The target is gluconolactonase from Zymomonas mobilis.

Target sequence: NGSTIGKITKFSPRLDAILDVSTPIEVIASDIQWSEGPVWVKNGNFLLFSDPPANIMRKWTPDAGVSIFLKPSGHAEPIPAGQFREPGSNGMKVGPDGKIWVADSGTRAIMKVDPVTRQRSVVVDNYKGKRFNSPNDLFFSKSGAVYFTDPPYGLTNLDESDIKEMNYNGVFRLSPDGRLDLIEAGLSRPNGLALSPDETKLYVSNSDRASPNIWVYSLDSNGLPTSRTLLRNFRKEYFDQGLAGLPDGMNIDKQGNLFASAPGGIYIFAPDGECLGLISGNPGQPLSNCCFGEKGQTLFISASHNVVRVRTKTFG

Starting nanobody, numbered sequentially along the chain: QVQLQESGGGLVQPGSSLRLSCAASGFTFSNYWMHWVRQAPGKGPEWVSVISYSGSSTNYATSVKGRFSISRDNPSKTLYLQMNSLRPEDSAVYYCARESGYDRYDSGSYYFDYRGQGTQVTVSS

Backbone model:
Amino acid sequence: NGSTIGKITKFSPRLDAILDVSTPIEVIASDIQWSEGPVWVKNGNFLLFSDPPANIMRKWTPDAGVSIFLKPSGHAEPIPAGQFREPGSNGMKVGPDGKIWVADSGTRAIMKVDPVTRQRSVVVDNYKGKRFNSPNDLFFSKSGAVYFTDPPYGLTNLDESDIKEMNYNGVFRLSPDGRLDLIEAGLSRPNGLALSPDETKLYVSNSDRASPNIWVYSLDSNGLPTSRTLLRNFRKEYFDQGLAGLPDGMNIDKQGNLFASAPGGIYIFAPDGECLGLISGNPGQPLSNCCFGEKGQTLFISASHNVVRVRTKTFG
Amino acid sequence: QVQLQESGGGLVQPGSSLRLSCAASGFTFSNYWMHWVRQAPGKGPEWVSVISYSGSSTNYATSVKGRFSISRDNPSKTLYLQMNSLRPEDSAVYYCARESGYDRYDSGSYYFDYRGQGTQVTVSS
């Protein structure tokens, strides 16, 4: 609608290769209950994003603005009373099959959606006979494996949900041939994730205020973690500075720069771990996730009641 | 000074309808998402409904969906709740509330920086 929010802060001159700090953070959608999980659908040139508490998947184009793509986007209605905080879809990616793969918090599954017919089908909904909690985000390898996170955010009472079957909140890898591996069970709130372009690293955010971290896992040739290191702890940003948000969604450009949600907005990290800059919303406005779209130089960002975009010099 | 003032409550029979109003002053009403919250005796607050600042998006608690309708009139700075097919369990003090945040990562609760004094709705035969 032409309005702008927030600001961009430069921490390193290396940011100049990625974006101009004077670039506006342009509002493209308003009146969203809570925006999440944006994905650019190249075949058709449109943005999809989730509104998890509303149980709606929304579509945006420059010509038509926002419309409903799926309602319900997640759990079939009526929603069982007292069981779900967020019955809708969340993170989304275009899969190697050209379909929209969805971390579907309300359906408690990884789902896929045909972008033409809008029909939904289950990819996977359990591990060793136990239902997932409420999948939140996902990311594909070049080979077509999908990594995804399974925190309890869709469930009423979170870890204490009456319907939760697992005693952990997992990070999983689903191989193209259907093998499902639990690759991390020790994070309290695994949320966003991304692979480095050479796929030697997996980034995972933990959305817990007690441990608000972004972790980096080294991956072996089978795409499985062998070690992990801390990229950044955000306790100071959250507690001392009172900045909105917790570590959440993330994405990566072709040069390996990580765009990661955390208290204060979307942080930009170089492949060597240096923090280069920060894209912030208005005071008190968290920025929860992002994706590259259009011709790869537009960063779309879910910003609570809004969706915004930022033009970049780098390519996603 | 921010003020929110609810009205329209009363004593009605089951199956009746009521329309609650909330008059807002002291702030730019059209810039805020607004909510209805209710509290029955001896119970904690229960979220009822939300409406976006333009009125184009609404949502409802499962317990009232299909029976209640939230609306707003930005020129008159007034929020409304149309309550149809009232049941005894809808008896409560109803508050309008101004959204200041959403704790998505922990409690899953909305934050409200202001609410009104409330209006009593009693549904009994």

Every structure and binding outcome described here is computed rather than measured.

## Variant 1: position 106

Asp106Glu lengthens a CDR3 side chain that rests against target Arg209 and forms a salt bridge with it. The variant is predicted to bind slightly better and is kept. Glu106 still lies against Arg209, but both its salt bridge and that of binder Asp103 disappear, so the contacts do not explain the gain.

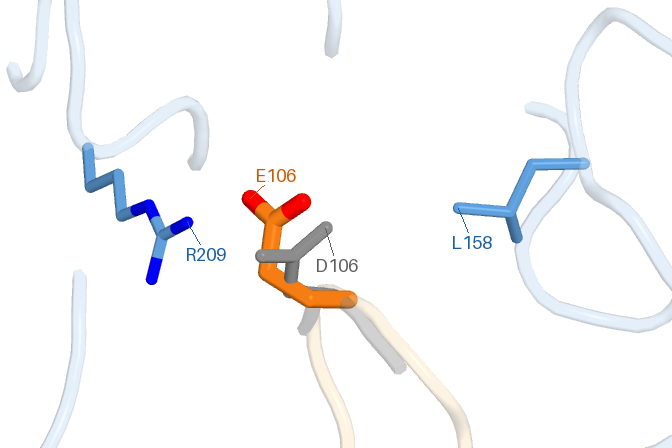
Asp106Glu beside target Leu158 and Arg209, with the old side chain gray, the new one orange and target residues blue. Here and below, any dashes link polar atoms that lie close in one sampled model; some don't hold up in repeat predictions, and the text doesn't count them.

## Variant 2: positions 31, 107 and 111

Asn31Ser and Tyr111Thr change residues without stable target contacts, while Ser107Leu replaces one that grazes target Arg85. The calculation strongly disfavors the combination, and it is dropped. Contacts at these positions are unchanged. Elsewhere, binder Asn59 loses its hydrogen bond to the target's Pro53 backbone, and binder Glu99 settles against target His305. Neither shift readily explains so large a penalty.

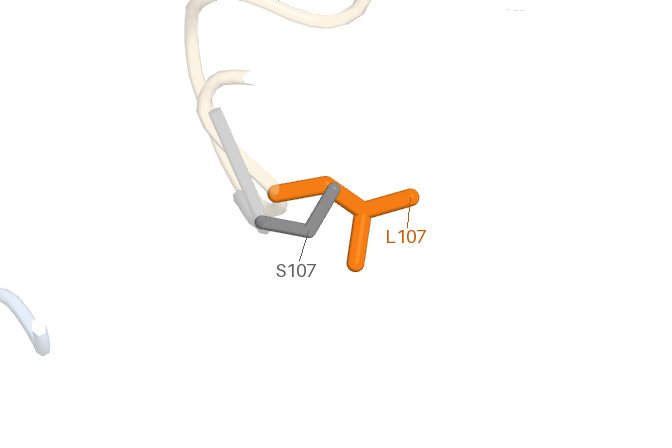
Ser107Leu, with no target residue near enough to show.

## Variant 3: positions 50 and 107

Val50Ile and Ser107Ala alter residues that only brush target Gln33 and Arg85, respectively. The pair is slightly favored by the calculation and carried forward. Ile50 now packs against Gln33, while Ala107 remains marginal. Isoleucine's extra carbon probably fills a small gap, though neither substitution is tested alone.

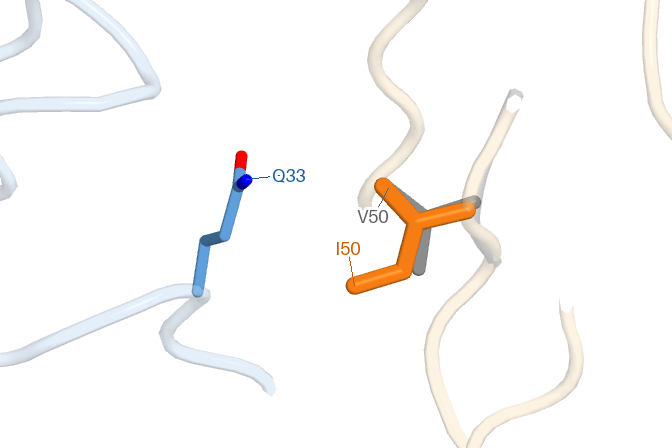
Val50Ile beside target Gln33.

## Variant 4: three aromatics and position 106

Trp33Thr removes a ring lying against target Asp31, Ile32, Gln33 and His305, and Tyr102Val removes one against target Trp34. Tyr105Phe deletes a hydroxyl from a residue that hydrogen-bonds to target Asp248 and nestles among Tyr153, Ser207, Gly245 and Leu246. Glu106Met removes the charge beside target Asp208 and Arg209.

Predicted binding is far worse, and the set is discarded. The nanobody cannot be placed reliably, so no new contacts can be read. Losing so much aromatic surface is a plausible cause, but no single substitution can be blamed.

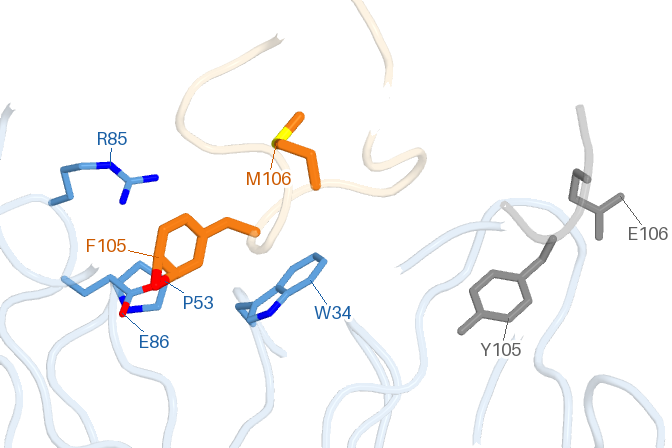
Tyr105Phe and Glu106Met, with the old binder overlaid on the new pose near target Trp34, Pro53, Arg85 and Glu86.

## Variant 5: substitutions in all three CDRs

Trp33Lys puts a flexible, charged chain in place of the ring covering target residues 31–33 and His305. Ser57Tyr replaces a hydrogen-bond partner of the target's Asp31 backbone, while Asp103Gln and Glu106Met neutralize acids near target Arg85 and Arg209, respectively. This variant is strongly disfavored by the calculation and set aside. Again no trustworthy pose emerges. Both unplaced variants lose binder Trp33 and gain Met106, which casts suspicion on those changes without separating them.

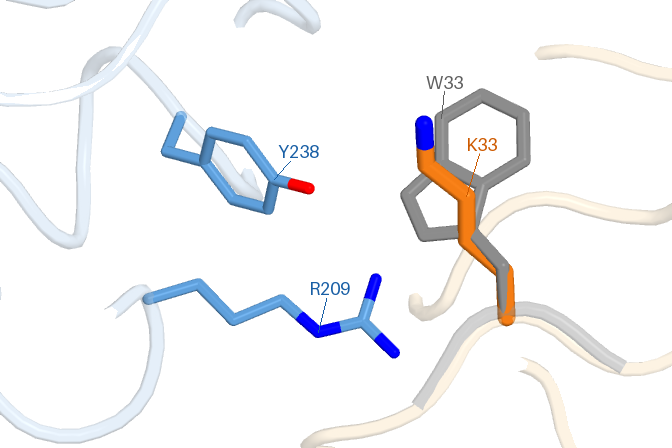
Trp33Lys, with the old binder overlaid on the new pose near target Arg209 and Tyr238.

## Variant 6: positions 31, 56, 107 and 111

Ser56Glu and Ala107Ser change residues that skim target Asp31 and Arg85, respectively, joined by Asn31Ser and Tyr111Thr at positions without lasting contacts. The result is predicted to bind slightly better and becomes the best design so far.

Binder Tyr102 gains a hydrogen bond to target Glu86. That may offset two apparent costs at target Asp31: a like charge from Glu56 and a lost bond from the binder's Ser54 backbone. Since Asn31Ser and Tyr111Thr are tolerated here, Leu107 becomes the likelier problem in variant 2.

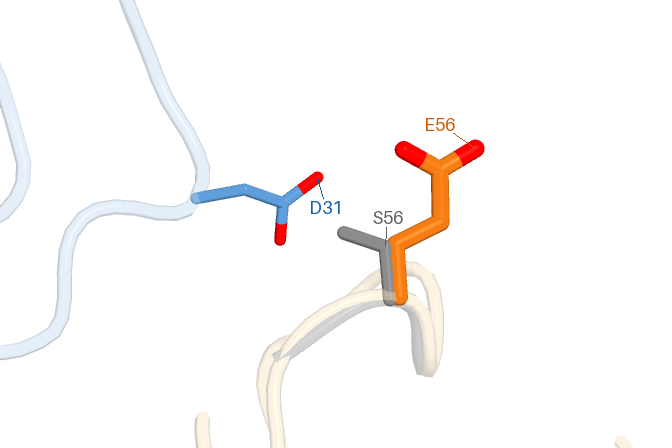
Ser56Glu beside target Asp31.

## Variant 7: positions 52, 102 and 104

Ser52Ala removes a hydroxyl bonded to target Asp31, and Tyr102Val replaces a residue contacting target Trp34 and Glu86. Arg104Tyr replaces an arginine that forms salt bridges with target Glu36, Glu86 and Asp248. The calculation disfavors this set, and it is not kept.

Ala52 and Val102 still pack but lose their hydrogen bonds. Tyr104 lies against target Trp34, Pro53 and Glu86 and bonds to Gln33, yet cannot supply a positive charge. Leaving the acidic cluster unpaired probably contributes, even though binder Glu106 gains a salt bridge to target Arg209.

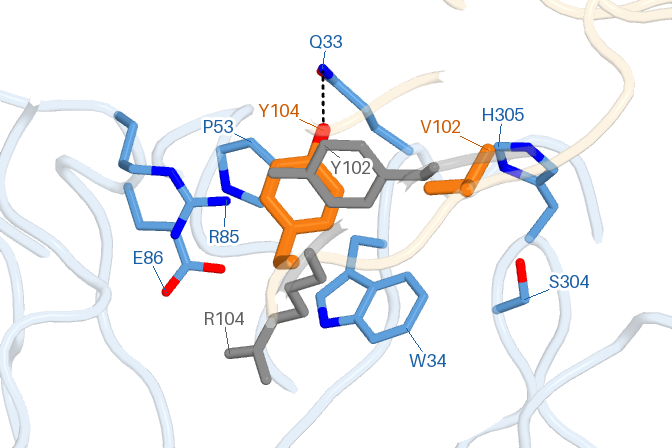
Arg104Tyr and Tyr102Val among target Gln33, Trp34, Pro53, Arg85, Glu86 and His305.

## Variant 8: positions 31 and 54

Ser31Asn reverts a residue with no stable contact, and Ser54Thr adds a methyl group to a hydrogen-bond partner of target Asp31. Predicted binding is essentially unchanged, so neither is adopted. Thr54 keeps the bond and adds some packing against Asp31, suggesting that a small hydroxyl side chain already suffices.

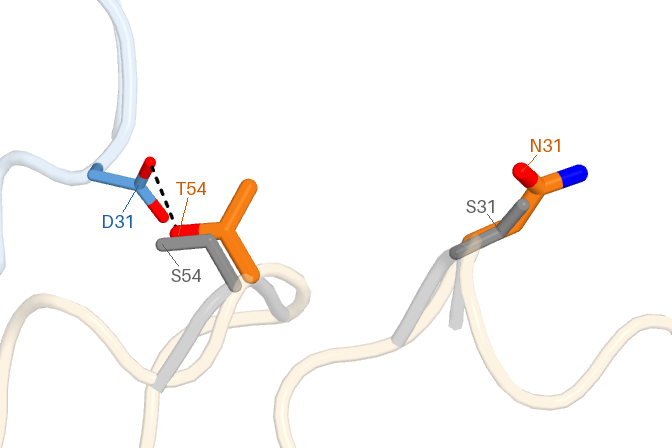
Ser54Thr and Ser31Asn, shown with target Asp31.

## Variant 9: positions 33 and 56

Trp33Tyr shrinks the ring spanning target Asp31, Ile32, Gln33 and His305, while Glu56Ser removes the like charge near Asp31. The variant is predicted to bind far worse and is dropped.

Tyr33 still touches Asp31 and His305 and bonds to the Ile32 backbone, but no longer packs against Ile32 or Gln33. In CDR2, Tyr53 and Ser54 gain backbone bonds to target Asp31, while Ser57 loses its bond. Because Ser56 served in earlier best designs, the smaller ring is the likelier cause.

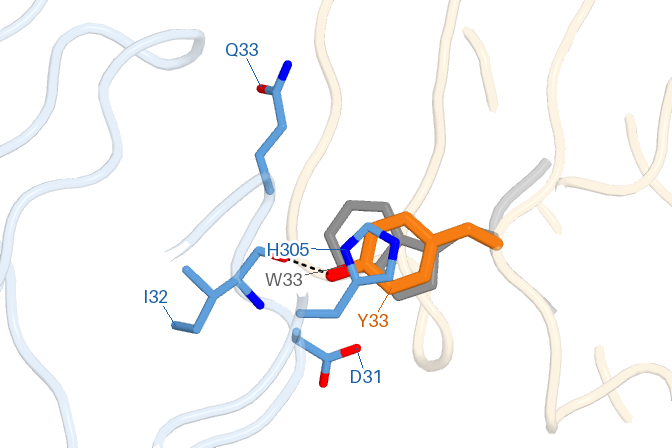
Trp33Tyr against target Asp31, Ile32, Gln33 and His305.

## Variant 10: positions 56, 57 and 111

Glu56Ser again removes the acid near target Asp31, Ser57Thr modifies a residue bonded to that aspartate's backbone, and Thr111Tyr reverts a noncontacting position. The calculation shows no clear preference, and the best design so far stands.

Thr57 keeps its bond and adds one to target Arg58, while the CDR2 backbone gains bonds to Asp31. These gains may be offset in CDR3, where Tyr102 loses its bond to target Glu86 and Glu106 its packing against target Arg209.

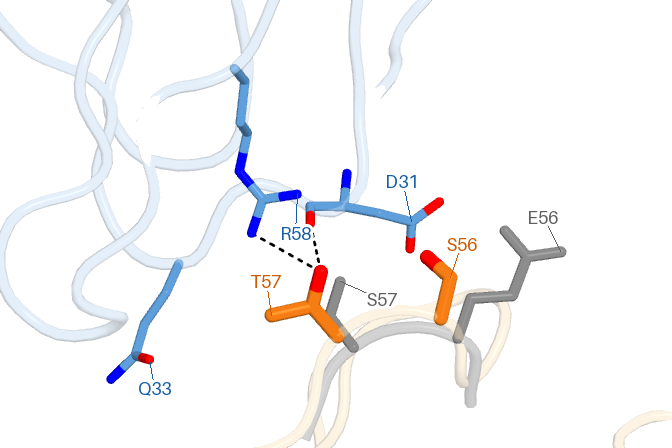
Ser57Thr and Glu56Ser near target Asp31, Gln33 and Arg58.

## Variant 11: positions 53, 56 and 57

Glu56Ser and Ser57Thr return beside target Asp31, now with Tyr53Arg, which replaces a ring resting on target Ser30 and Asp31. Slightly favored by the calculation, this becomes the best design so far.

All three residues hydrogen-bond to Asp31, Arg53 through its own backbone. Removing an acid and adding a base plausibly suits the aspartate, although no salt bridge forms. Variant 10 differs at both 53 and 111, so Arg53 cannot take sole credit.

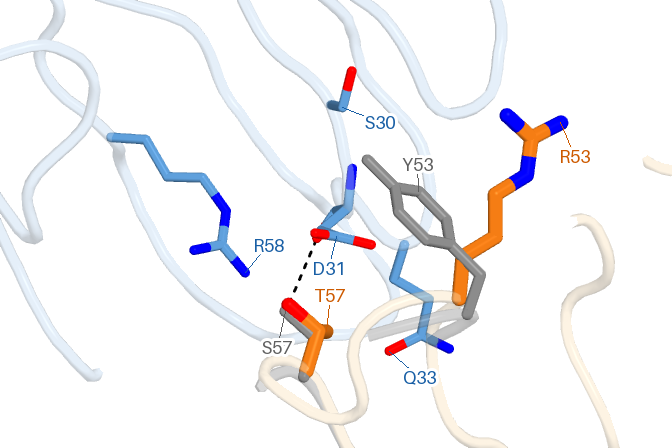
Ser57Thr and Tyr53Arg near target Ser30, Asp31, Gln33 and Arg58.

## Variant 12: positions 31, 101 and 111

Ser31Asn, Gly101Ala and Thr111Tyr all alter residues without persistent target contacts. Predicted binding is slightly worse, and none is retained. The new residues gain no contacts, but binder Ser56 and Tyr102 lose their hydrogen bonds to target Asp31 and Glu86, respectively. An indirect effect on loop shape is possible.

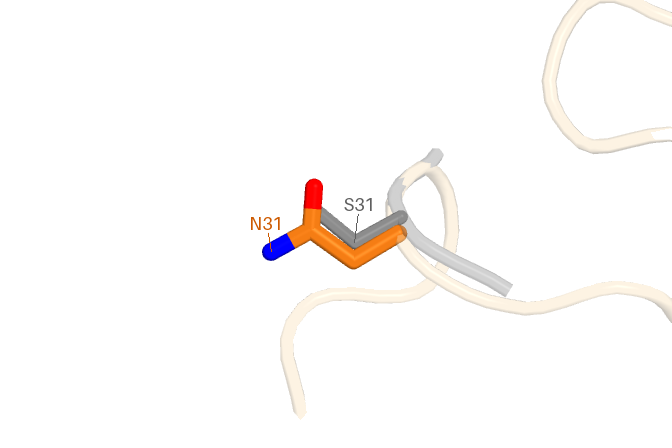
Ser31Asn, with no target residue close enough to appear.

## Variant 13: positions 53, 57 and 62

Arg53Tyr and Thr57Ser revert two hydrogen-bond partners of target Asp31, and Thr62Ile changes a framework residue touching target Ile79. The calculation disfavors the variant, which is dropped. Both bonds survive, and Ile62 extends its packing to target Ala81, so the contacts offer little explanation. Losing the positive charge near Asp31 may matter.

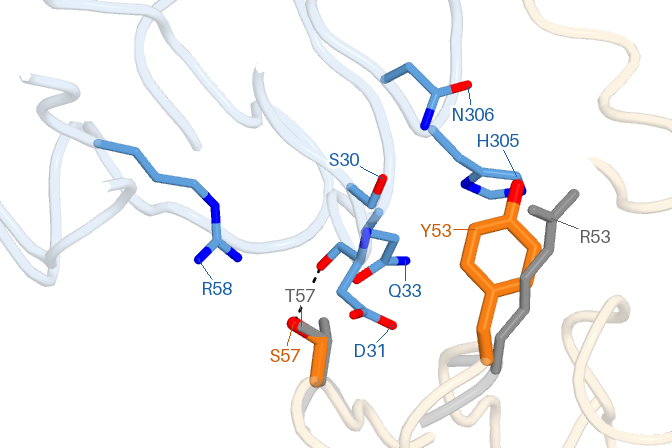
Arg53Tyr and Thr57Ser near target Ser30, Asp31, Gln33, Arg58 and His305.

## Variant 14: position 57

Thr57Glu puts an acid in place of a residue bonded to the target's Asp31 backbone. It is predicted to bind about equally well, and threonine stays. Glu57 packs against Asp31 and forms a salt bridge with target Arg58, but the original bond is lost, as is binder Ser52's bond to Asp31. Gains and losses appear to cancel.

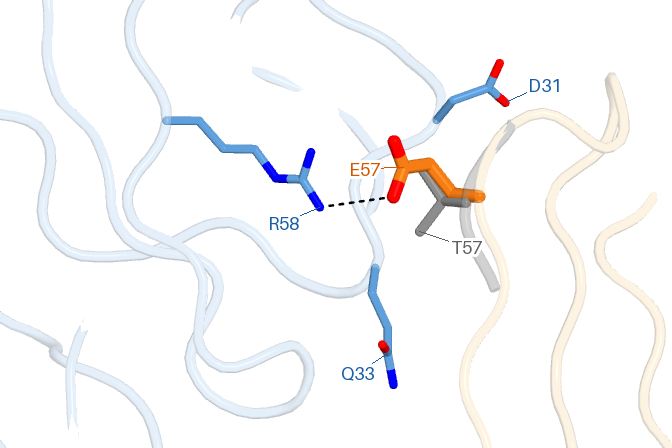
Thr57Glu near target Asp31, Gln33 and Arg58.

## Variant 15: positions 53, 57 and 106

Arg53Tyr and Thr57Ser again revert partners of target Asp31. Glu106Leu removes an acid that sits near target Asp208 and, in the best design so far, forms a salt bridge with Arg209. This variant is predicted to bind worse and is not kept.

Leu106 retains only packing against Arg209, and binder Ser56 loses its bond to Asp31. Either loss could contribute, but the reversions shared with variant 13 may also be responsible.

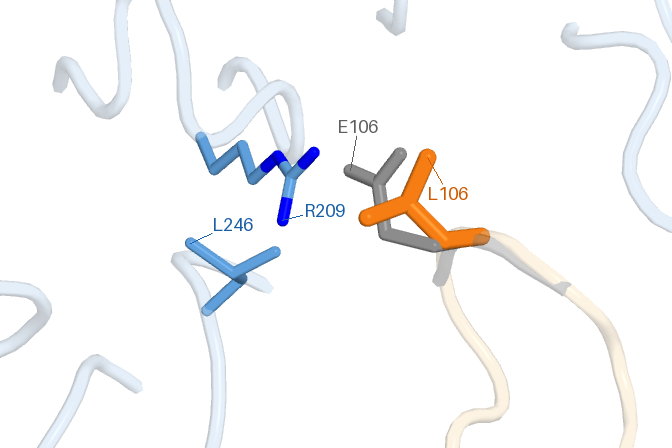
Glu106Leu beside target Arg209 and Leu246.

## The resulting design

The overall best is variant 11, which differs from the start by Asn31Ser, Val50Ile, Tyr53Arg, Ser57Thr, Asp106Glu and Tyr111Thr. Each accepted step is slight, yet together they give a confidently modelled complex and far better predicted binding.

Final sequence: QVQLQESGGGLVQPGSSLRLSCAASGFTFSSYWMHWVRQAPGKGPEWVSIISRSGSTTNYATSVKGRFSISRDNPSKTLYLQMNSLRPEDSAVYYCARESGYDRYESGSYTFDYRGQGTQVTVSS

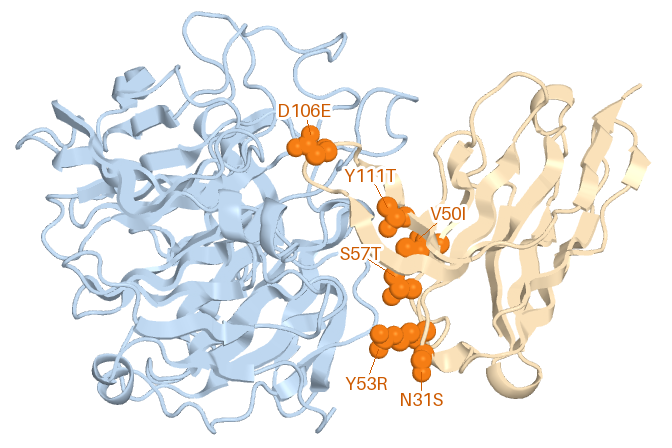
The whole complex, with the target pale blue, the binder pale orange and side chains that differ from the start as orange spheres.

## What this target wants from a binder

The predictions favor tryptophan at binder position 33, spread across target residues 31–33 and His305, with Ile50 adding packing against target Gln33. Around target Asp31, they favor small hydroxyl side chains at binder positions 52, 54, 56 and 57, probably helped by arginine at 53. Glutamate is tolerated at 56 or 57.

In CDR3, the favored design keeps a positive Arg104 against target Glu36, Glu86 and Asp248. Binder Tyr102 and Tyr105 combine ring packing with hydrogen bonds to that acidic cluster, and Glu106 meets target Arg209. Positions 102, 104 and 105 change only in combinations, so their individual importance is inferred.

The predictions argue against shrinking binder Trp33, even to tyrosine, stripping several interface rings at once, neutralizing Arg104 and, probably, placing a bulky leucine at 107. An added contact brings little predicted benefit when it displaces existing hydrogen bonds.